Mutating a minibinder against the sigma 54 modulation protein

The target is the sigma 54 modulation protein / S30EA ribosomal protein from Gammaproteobacteria.

Target sequence: MHLQINPAQGVTVSEALEGHLRQRLETIERRFGDQLTRIEAYFTDVNGPKGGVNKQCKLEARPRGLDPVAAEHLSENAYDAASGAADRLEKVLDKRFGKLESRS

Starting binder: QRRLIRKLRRILRRLIRMLKELRKEPNLERAERKHRRIIALAVYGSKLAQKVKDPKKKRRFTRALVKIYKALDEIEAALKERRRARANQ

Predicted complex (target, then binder):
């Protein structure tokens, strides 16, 4: 499974942020890596001039032979946004591949 | 949960200490190595913080780690500038 981290609008992707995201995706790679071609990550500052909850991480996973799935999370900082998006993506993938297994 | 929280507190204290030592490090190569080690430990701390069940404590650990990450980002920029300046001299 390949991880592609795209530069984002209003968010700088530092070495620390990239490392954090890679760590959060380790469980997904372990559980679903054989079934995914890649995961793309996007970070955006979603127009929060007063601060607060304005950083978004979107994760898009591309399963082999299936439509892409995505999850996103909005938070006050990019690190929590990445963590939340990874948690949500895992749940989406669990549903997608759990249903495929139960339809045997 | 008590063992996890105790471990996280130790990690946060170590991260703060390592940041102080990094800021005082005059050797660029050693500073760059310390920076990478602090990132690795902070990332591990984030992994553990996700396992905390108490939402109030989980939020406190997460916010503390965000401060660590912000400091690491500032230091990364400073280290890159030090290397650039040395290359020009």

All structures and binding effects here are predicted by computer, not measured in a laboratory.

Problem. The starting binder is the template, against which a candidate is compared. Its L22 in helix 1 and A78 and E81 in helix 3 make no steady target contact. What do L22V, A78T and E81A do together?

Solution. Predicted affinity rises sharply, and this candidate becomes the template. The new residues also stay off the target, but the pose shifts. Binder K47 gains a salt bridge to target E26, Q50 a hydrogen bond to target Q23, and L72 contact with target A16, while V43 leaves target H20. The benefit is probably indirect.

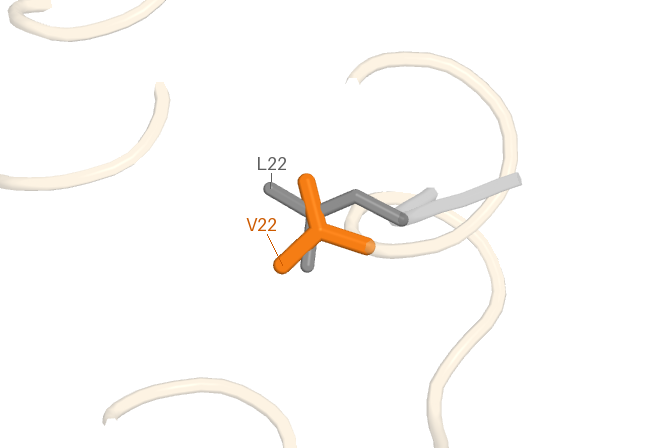
Binder mutation L22V, with no target residue close enough to draw; close-ups show old side chains in gray, new ones in orange and target residues in blue. In every panel, a dashed line is a polar contact in that particular model; only those that persist from model to model count as bonds in the text.

Problem. Binder Y69, in helix 3, rests against target H20 and Y79. What follows from Y69A?

Solution. It is predicted to be very damaging, and the template stays. No reliable binding pose emerges. Alanine probably cannot fill the space the ring occupies against those aromatic side chains.

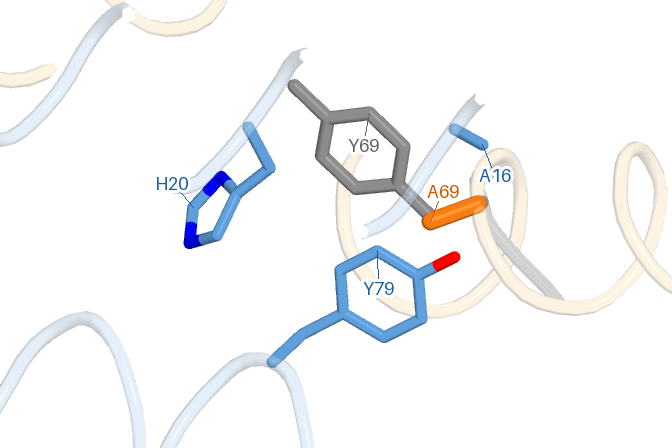
Y69A overlaid on the template's pose, with target A16, H20 and Y79.

Problem. In helix 2, binder H35 grazes target E15 and V43 packs against target G19 and Q23. In helix 3, R59 has no steady partner, while E76 touches target S14 and hydrogen-bonds to the backbone of target E15, despite their like charges. How do H35N, V43T, R59E and E76P fare?

Solution. They are expected to hurt badly, leaving the placement uncertain. Proline may disrupt helix 3, and threonine makes a packing position more polar, but neither effect is isolated.

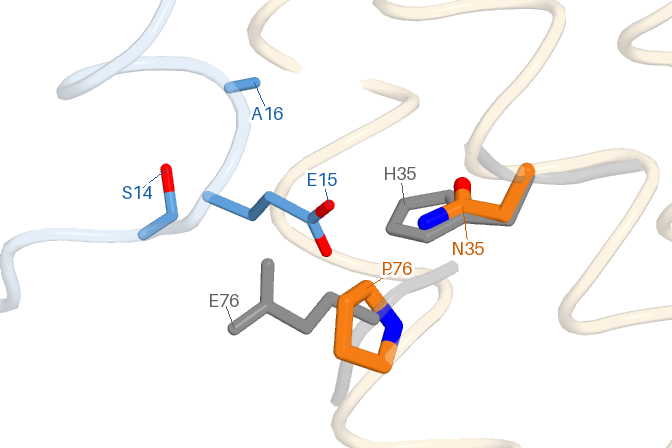
E76P and H35N overlaid on the template's pose, with target S14, E15 and A16.

Problem. Binder K70, in helix 3, lies against target N77. What does K70L change?

Solution. The mutation is predicted to be highly advantageous and joins the template. L70 packs against target Y79 instead. An aromatic face likely suits leucine's nonpolar side chain better than charged lysine.

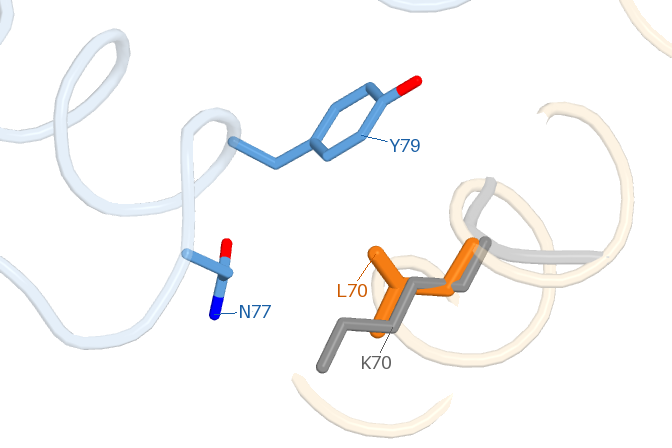
K70L with target N77 and Y79.

Problem. Binder Q50, in helix 2, hydrogen-bonds to target Q23 and touches R24, and binder L72, in helix 3, meets target A16. V43 and E76 keep their partners. What of V43I, Q50E, L72Q and E76M?

Solution. Predicted affinity falls steeply, with no dependable pose. Several contacts change together, including E76's hydrogen bond, which methionine cannot make, so the cause is unresolved.

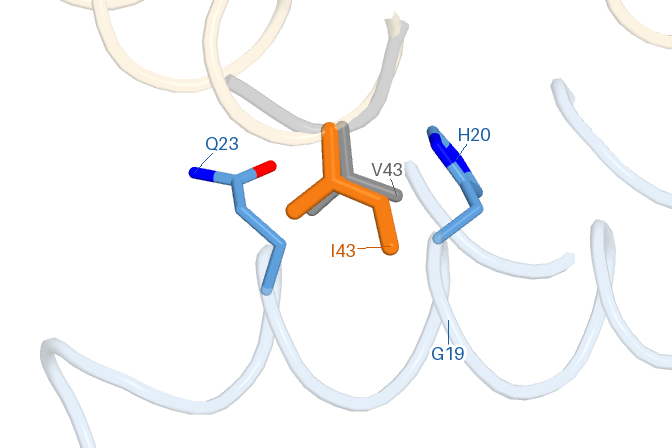
V43I overlaid on the template's pose, with target G19, H20 and Q23.

Problem. Binder V43 sits on target G19 and Q23, and nearby S46 brushes target H20 and Q23. T62 and L65, in helix 3, lack steady contacts. What happens with V43H, S46D, T62S and L65A?

Solution. The set is predicted to be tolerated, with no clear gain, and is not kept. H43 packs against target A16 and G19 and hydrogen-bonds with A16, H20 and Q23, through backbone atoms. D46 hydrogen-bonds to target H20 and forms a salt bridge with R24. These gains may be offset as binder Q50 loses its bond to target Q23 and L72 leaves target A16.

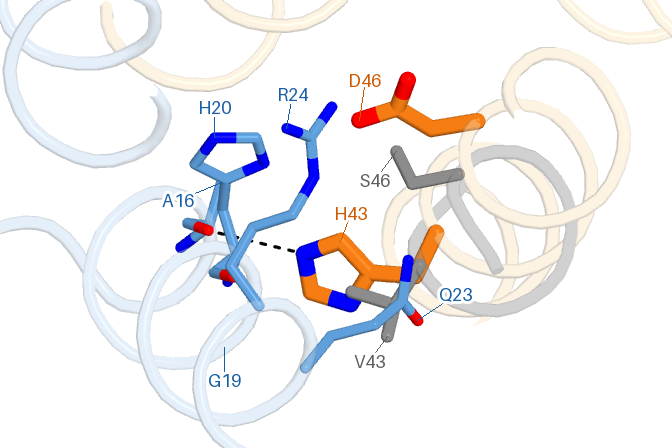
V43H and S46D with target A16, G19, H20, Q23 and R24.

Problem. Binder A40, in helix 2, has no steady partner, V43 covers target G19 and Q23, and V66, in helix 3, skims target N77, Y79 and D80. What do A40R, V43F and V66S bring?

Solution. A large loss of affinity is predicted. F43 reaches target A16 and G19, and S66 hydrogen-bonds to target D80, but binder K47 and Q50 lose their hold on target Q23, and Q50 also on R24. The bulky ring may displace helix 2, though it is not tested alone.

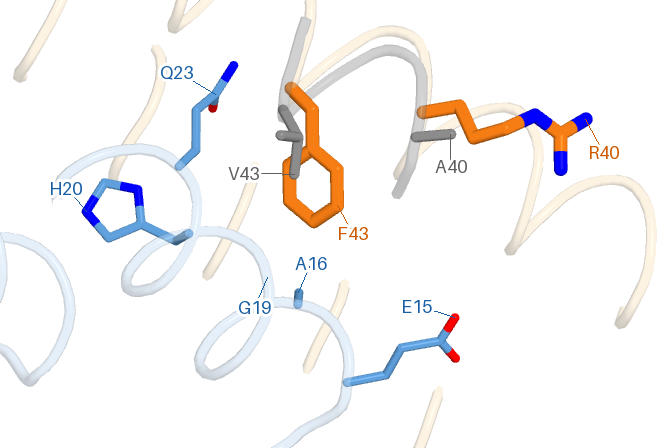
V43F and A40R with target E15, A16, G19, H20 and Q23.

Problem. Binder Y69 and L70 both contact target Y79, V43 meets target G19 and Q23, and E76 meets target S14 and E15. How do V43I, Y69R, L70D and E76L compare?

Solution. They are predicted to be severely damaging, and no trustworthy complex forms. Charges at 69 and 70 plausibly spoil the packing around target Y79.

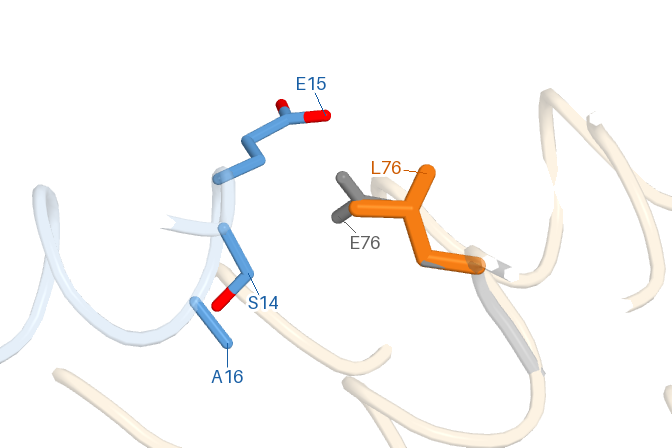
E76L overlaid on the template's pose, with target S14, E15 and A16.

Problem. Binder E21 in helix 1 and K53 in a loop lack steady contacts. V43 rests on target G19 and Q23, while S46 only grazes target H20 and Q23. What comes of E21R, V43A, S46T and K53R?

Solution. Predicted affinity drops far below the template's. T46 packs against target Q23, but A43 leaves target G19 and scarcely reaches Q23. Alanine may be too small here, although the added arginines could also matter.

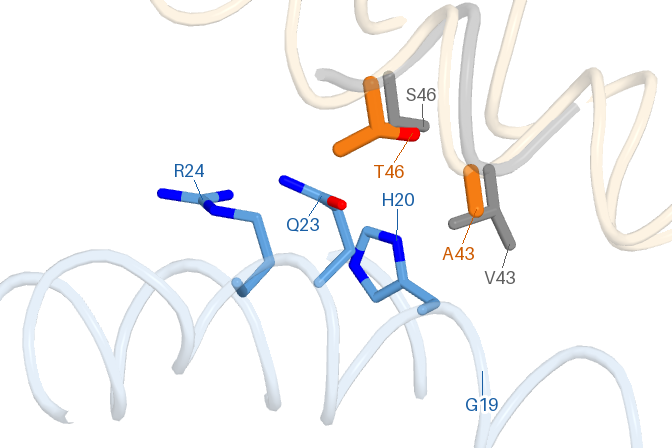
V43A and S46T with target G19, H20, Q23 and R24.

Problem. Binder A81 has no steady contact with the target. What does A81E, restoring the original residue, do?

Solution. It is predicted to be tolerated, with essentially no change, so A81 stays. Glutamate makes no contact either. This hints that the first candidate's gain owes more to L22V, A78T or both.

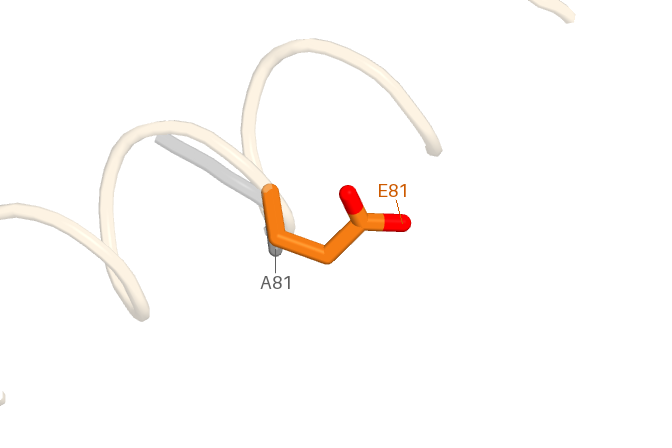
A81E, with no target residue close enough to draw.

Problem. Binder I39, in helix 2, packs against target E15 and A16. Q50 engages target Q23 and R24, V66 skims target N77, Y79 and D80, and L72 touches target A16. What is the effect of I39N, Q50S, V66N and L72M?

Solution. The combination is expected to hurt greatly and yields no convincing pose. Polar asparagines may be poor substitutes for nonpolar packing, and serine may lack glutamine's reach.

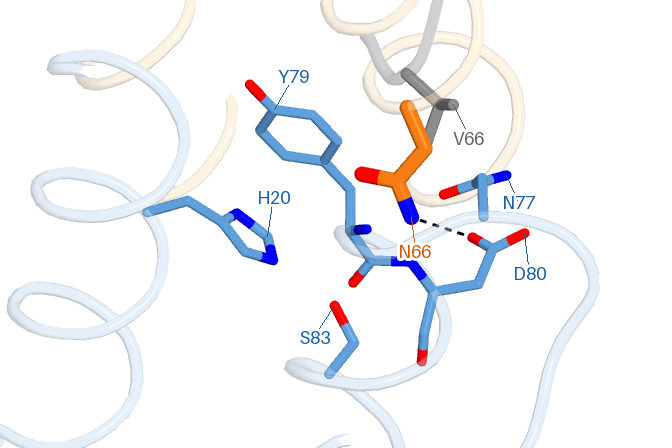
V66N with target H20, N77, Y79, D80 and S83.

Problem. Binder I5 in helix 1 and K57 in helix 3 have no steady partners. S46 brushes target H20 and Q23, and E76 contacts target S14 and E15. How do I5Y, S46T, K57A and E76D perform?

Solution. They are expected to help, plainly though not dramatically, and all enter the template. T46 packs against target Q23, while the shorter D76 withdraws from the target, perhaps easing repulsion from E15. Binder Q50 moves its hydrogen bond from target Q23 to R24, and K47 loses its salt bridge. S46T also appears in a poorly scoring candidate, so it cannot claim the credit alone.

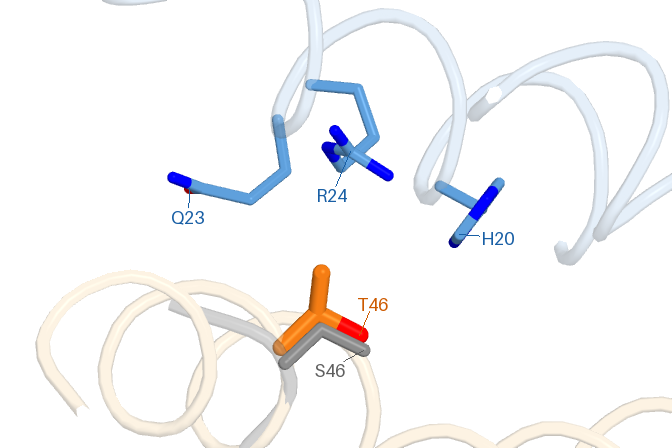
S46T with target H20, Q23 and R24.

Problem. Binder I39 contacts target E15 and A16, V43 contacts target G19 and Q23, and V66 now packs against target Y79. A64, in helix 3, has no steady partner. What do I39V, V43R, A64I and V66S do?

Solution. Predicted affinity falls markedly. R43 retains valine's partners, S66 hydrogen-bonds to target N77, and binder K58 gains a salt bridge to target D87. However, V39 loses its contacts and binder K47 leaves target Q23. The lost packing may outweigh the new polar bonds.

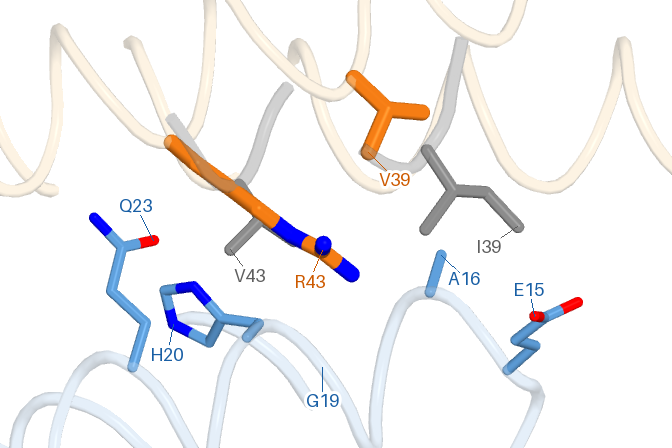
V43R and I39V with target E15, A16, G19, H20 and Q23.

Problem. Binder L72 now only just reaches target A16. What follows from L72F?

Solution. It is predicted to be strongly damaging. F72 and binder Y69 both pack against target A16, but binder L70 loses target Y79. The larger ring seems to reposition helix 3 at the expense of a more valuable contact.

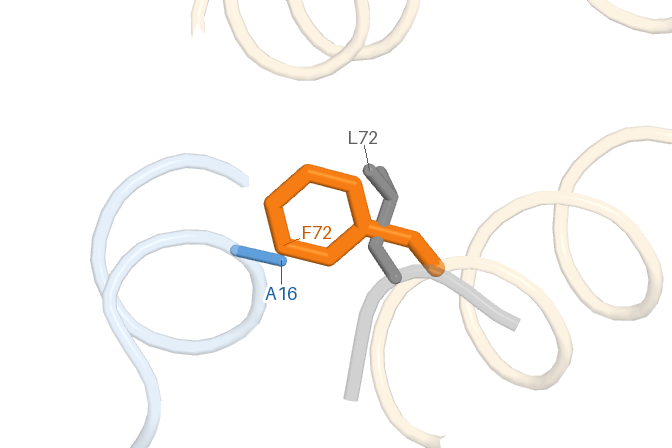
L72F with target A16.

Problem. Binder I39 meets target E15 and A16, T46 meets target Q23, and Y69 meets target H20 and Y79. How do I39V, T46D and Y69W fare?

Solution. Predicted affinity plunges, and the pose becomes uncertain. Tryptophan may be too bulky, or valine too short. Aspartate at 46 appears in a tolerated set earlier, so it is not clearly responsible.

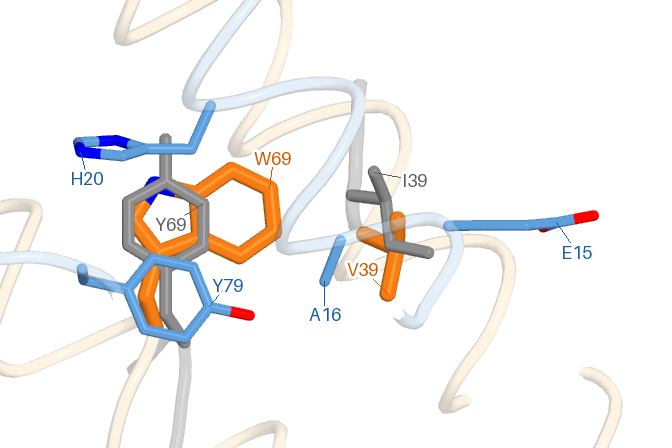
Y69W and I39V overlaid on the template's pose, with target E15, A16, H20 and Y79.

Problem. Binder Y69 packs against target H20 and Y79. What does Y69F, which removes only the hydroxyl, do?

Solution. It is expected to hurt a great deal. F69 keeps both partners and adds target A16, so the contacts do not explain the loss.

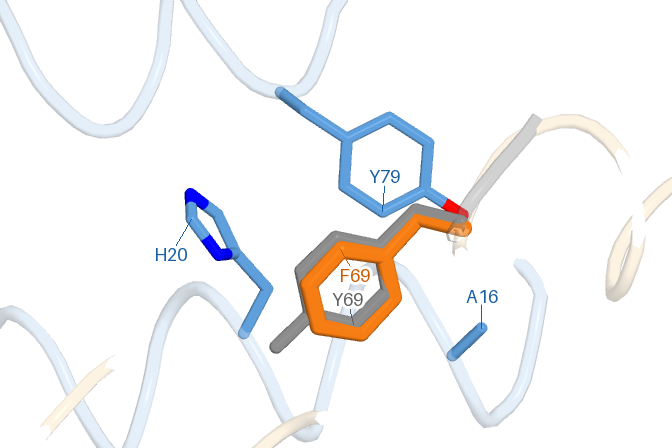
Y69F with target A16, H20 and Y79.

Problem. Binder V43 lies against target G19 and Q23, V66 against target Y79, and T62 has no steady partner. What results from V43N, T62Q and V66S?

Solution. The set is predicted to be very damaging. N43 keeps only target G19, Q62 grazes target R24 and D80, and S66 trades target Y79 for a hydrogen bond to D80. Polar replacements apparently fail to make up for the valines' packing.

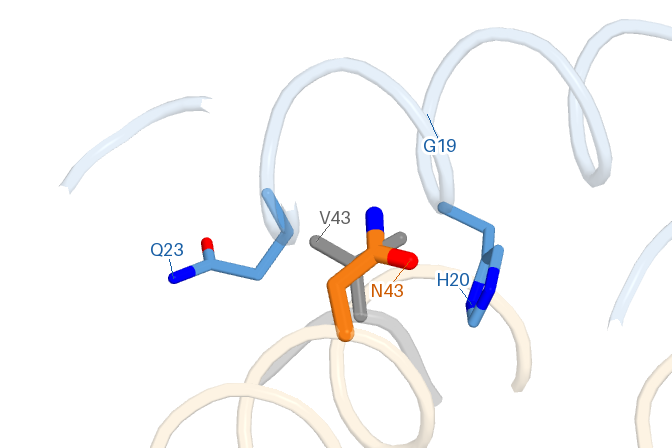
V43N with target G19, H20 and Q23.

Problem. Binder R36, in helix 2, touches target E15. V66, Y69 and L70 gather around target Y79, with Y69 also on target H20. What about R36E, V66D, Y69M and L70I?

Solution. Predicted affinity falls heavily, and no credible pose remains. E36 and D66 could be repelled by target E15 and D80, and the packing around Y79 is altered at the same time.

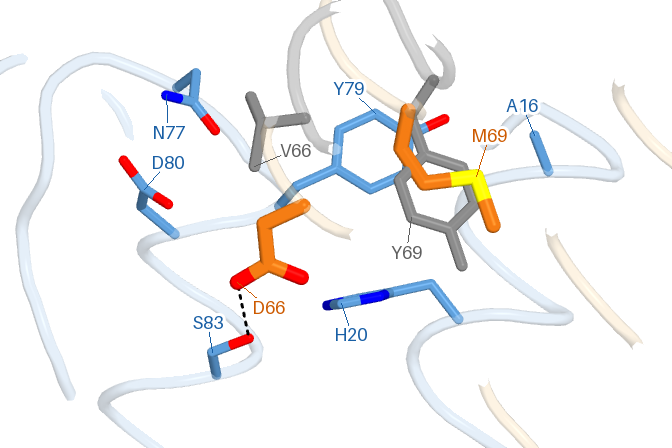
V66D and Y69M with target A16, H20, N77, Y79, D80 and S83.

The best design carries I5Y, L22V, S46T, K57A, K70L, E76D, A78T and E81A. Its modelled interface is confident, and it is predicted to bind far better than the starting binder.

Final binder: QRRLYRKLRRILRRLIRMLKEVRKEPNLERAERKHRRIIALAVYGTKLAQKVKDPKAKRRFTRALVKIYLALDEIDATLKARRRARANQ

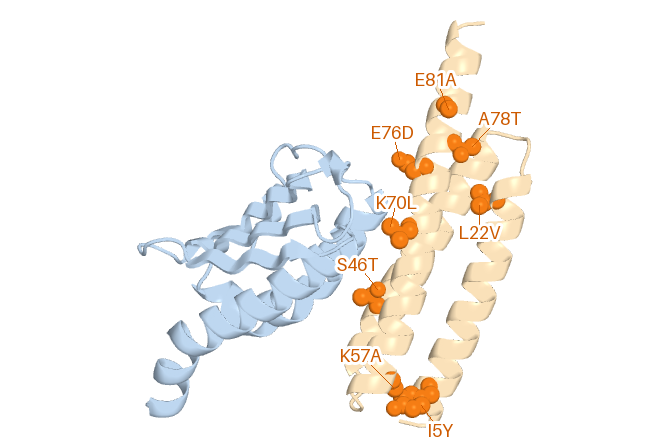
The final complex, with the target in pale blue, the binder in pale orange and side chains that differ from the start as orange spheres.

The predictions favor a binder whose helix 3 surrounds target Y79 with V66, Y69 and L70, while D73 hydrogen-bonds to target S14 and Y79. Single mutations give the firmest guidance: tyrosine at 69 rather than alanine or phenylalanine, leucine rather than lysine at 70, and leucine rather than phenylalanine at 72.

On helix 2, the favored binder has R36 against target E15, I39 against target E15 and A16, compact V43 against target G19 and Q23, T46 and K47 against target Q23, and Q50 hydrogen-bonding to target R24. These preferences are less certain, since they come from grouped mutations or the modelled contacts alone, and histidine at 43 is tolerated in one set. The predictions argue against shortening I39, putting polar or charged residues at 66, and giving up snug packing merely to add hydrogen bonds.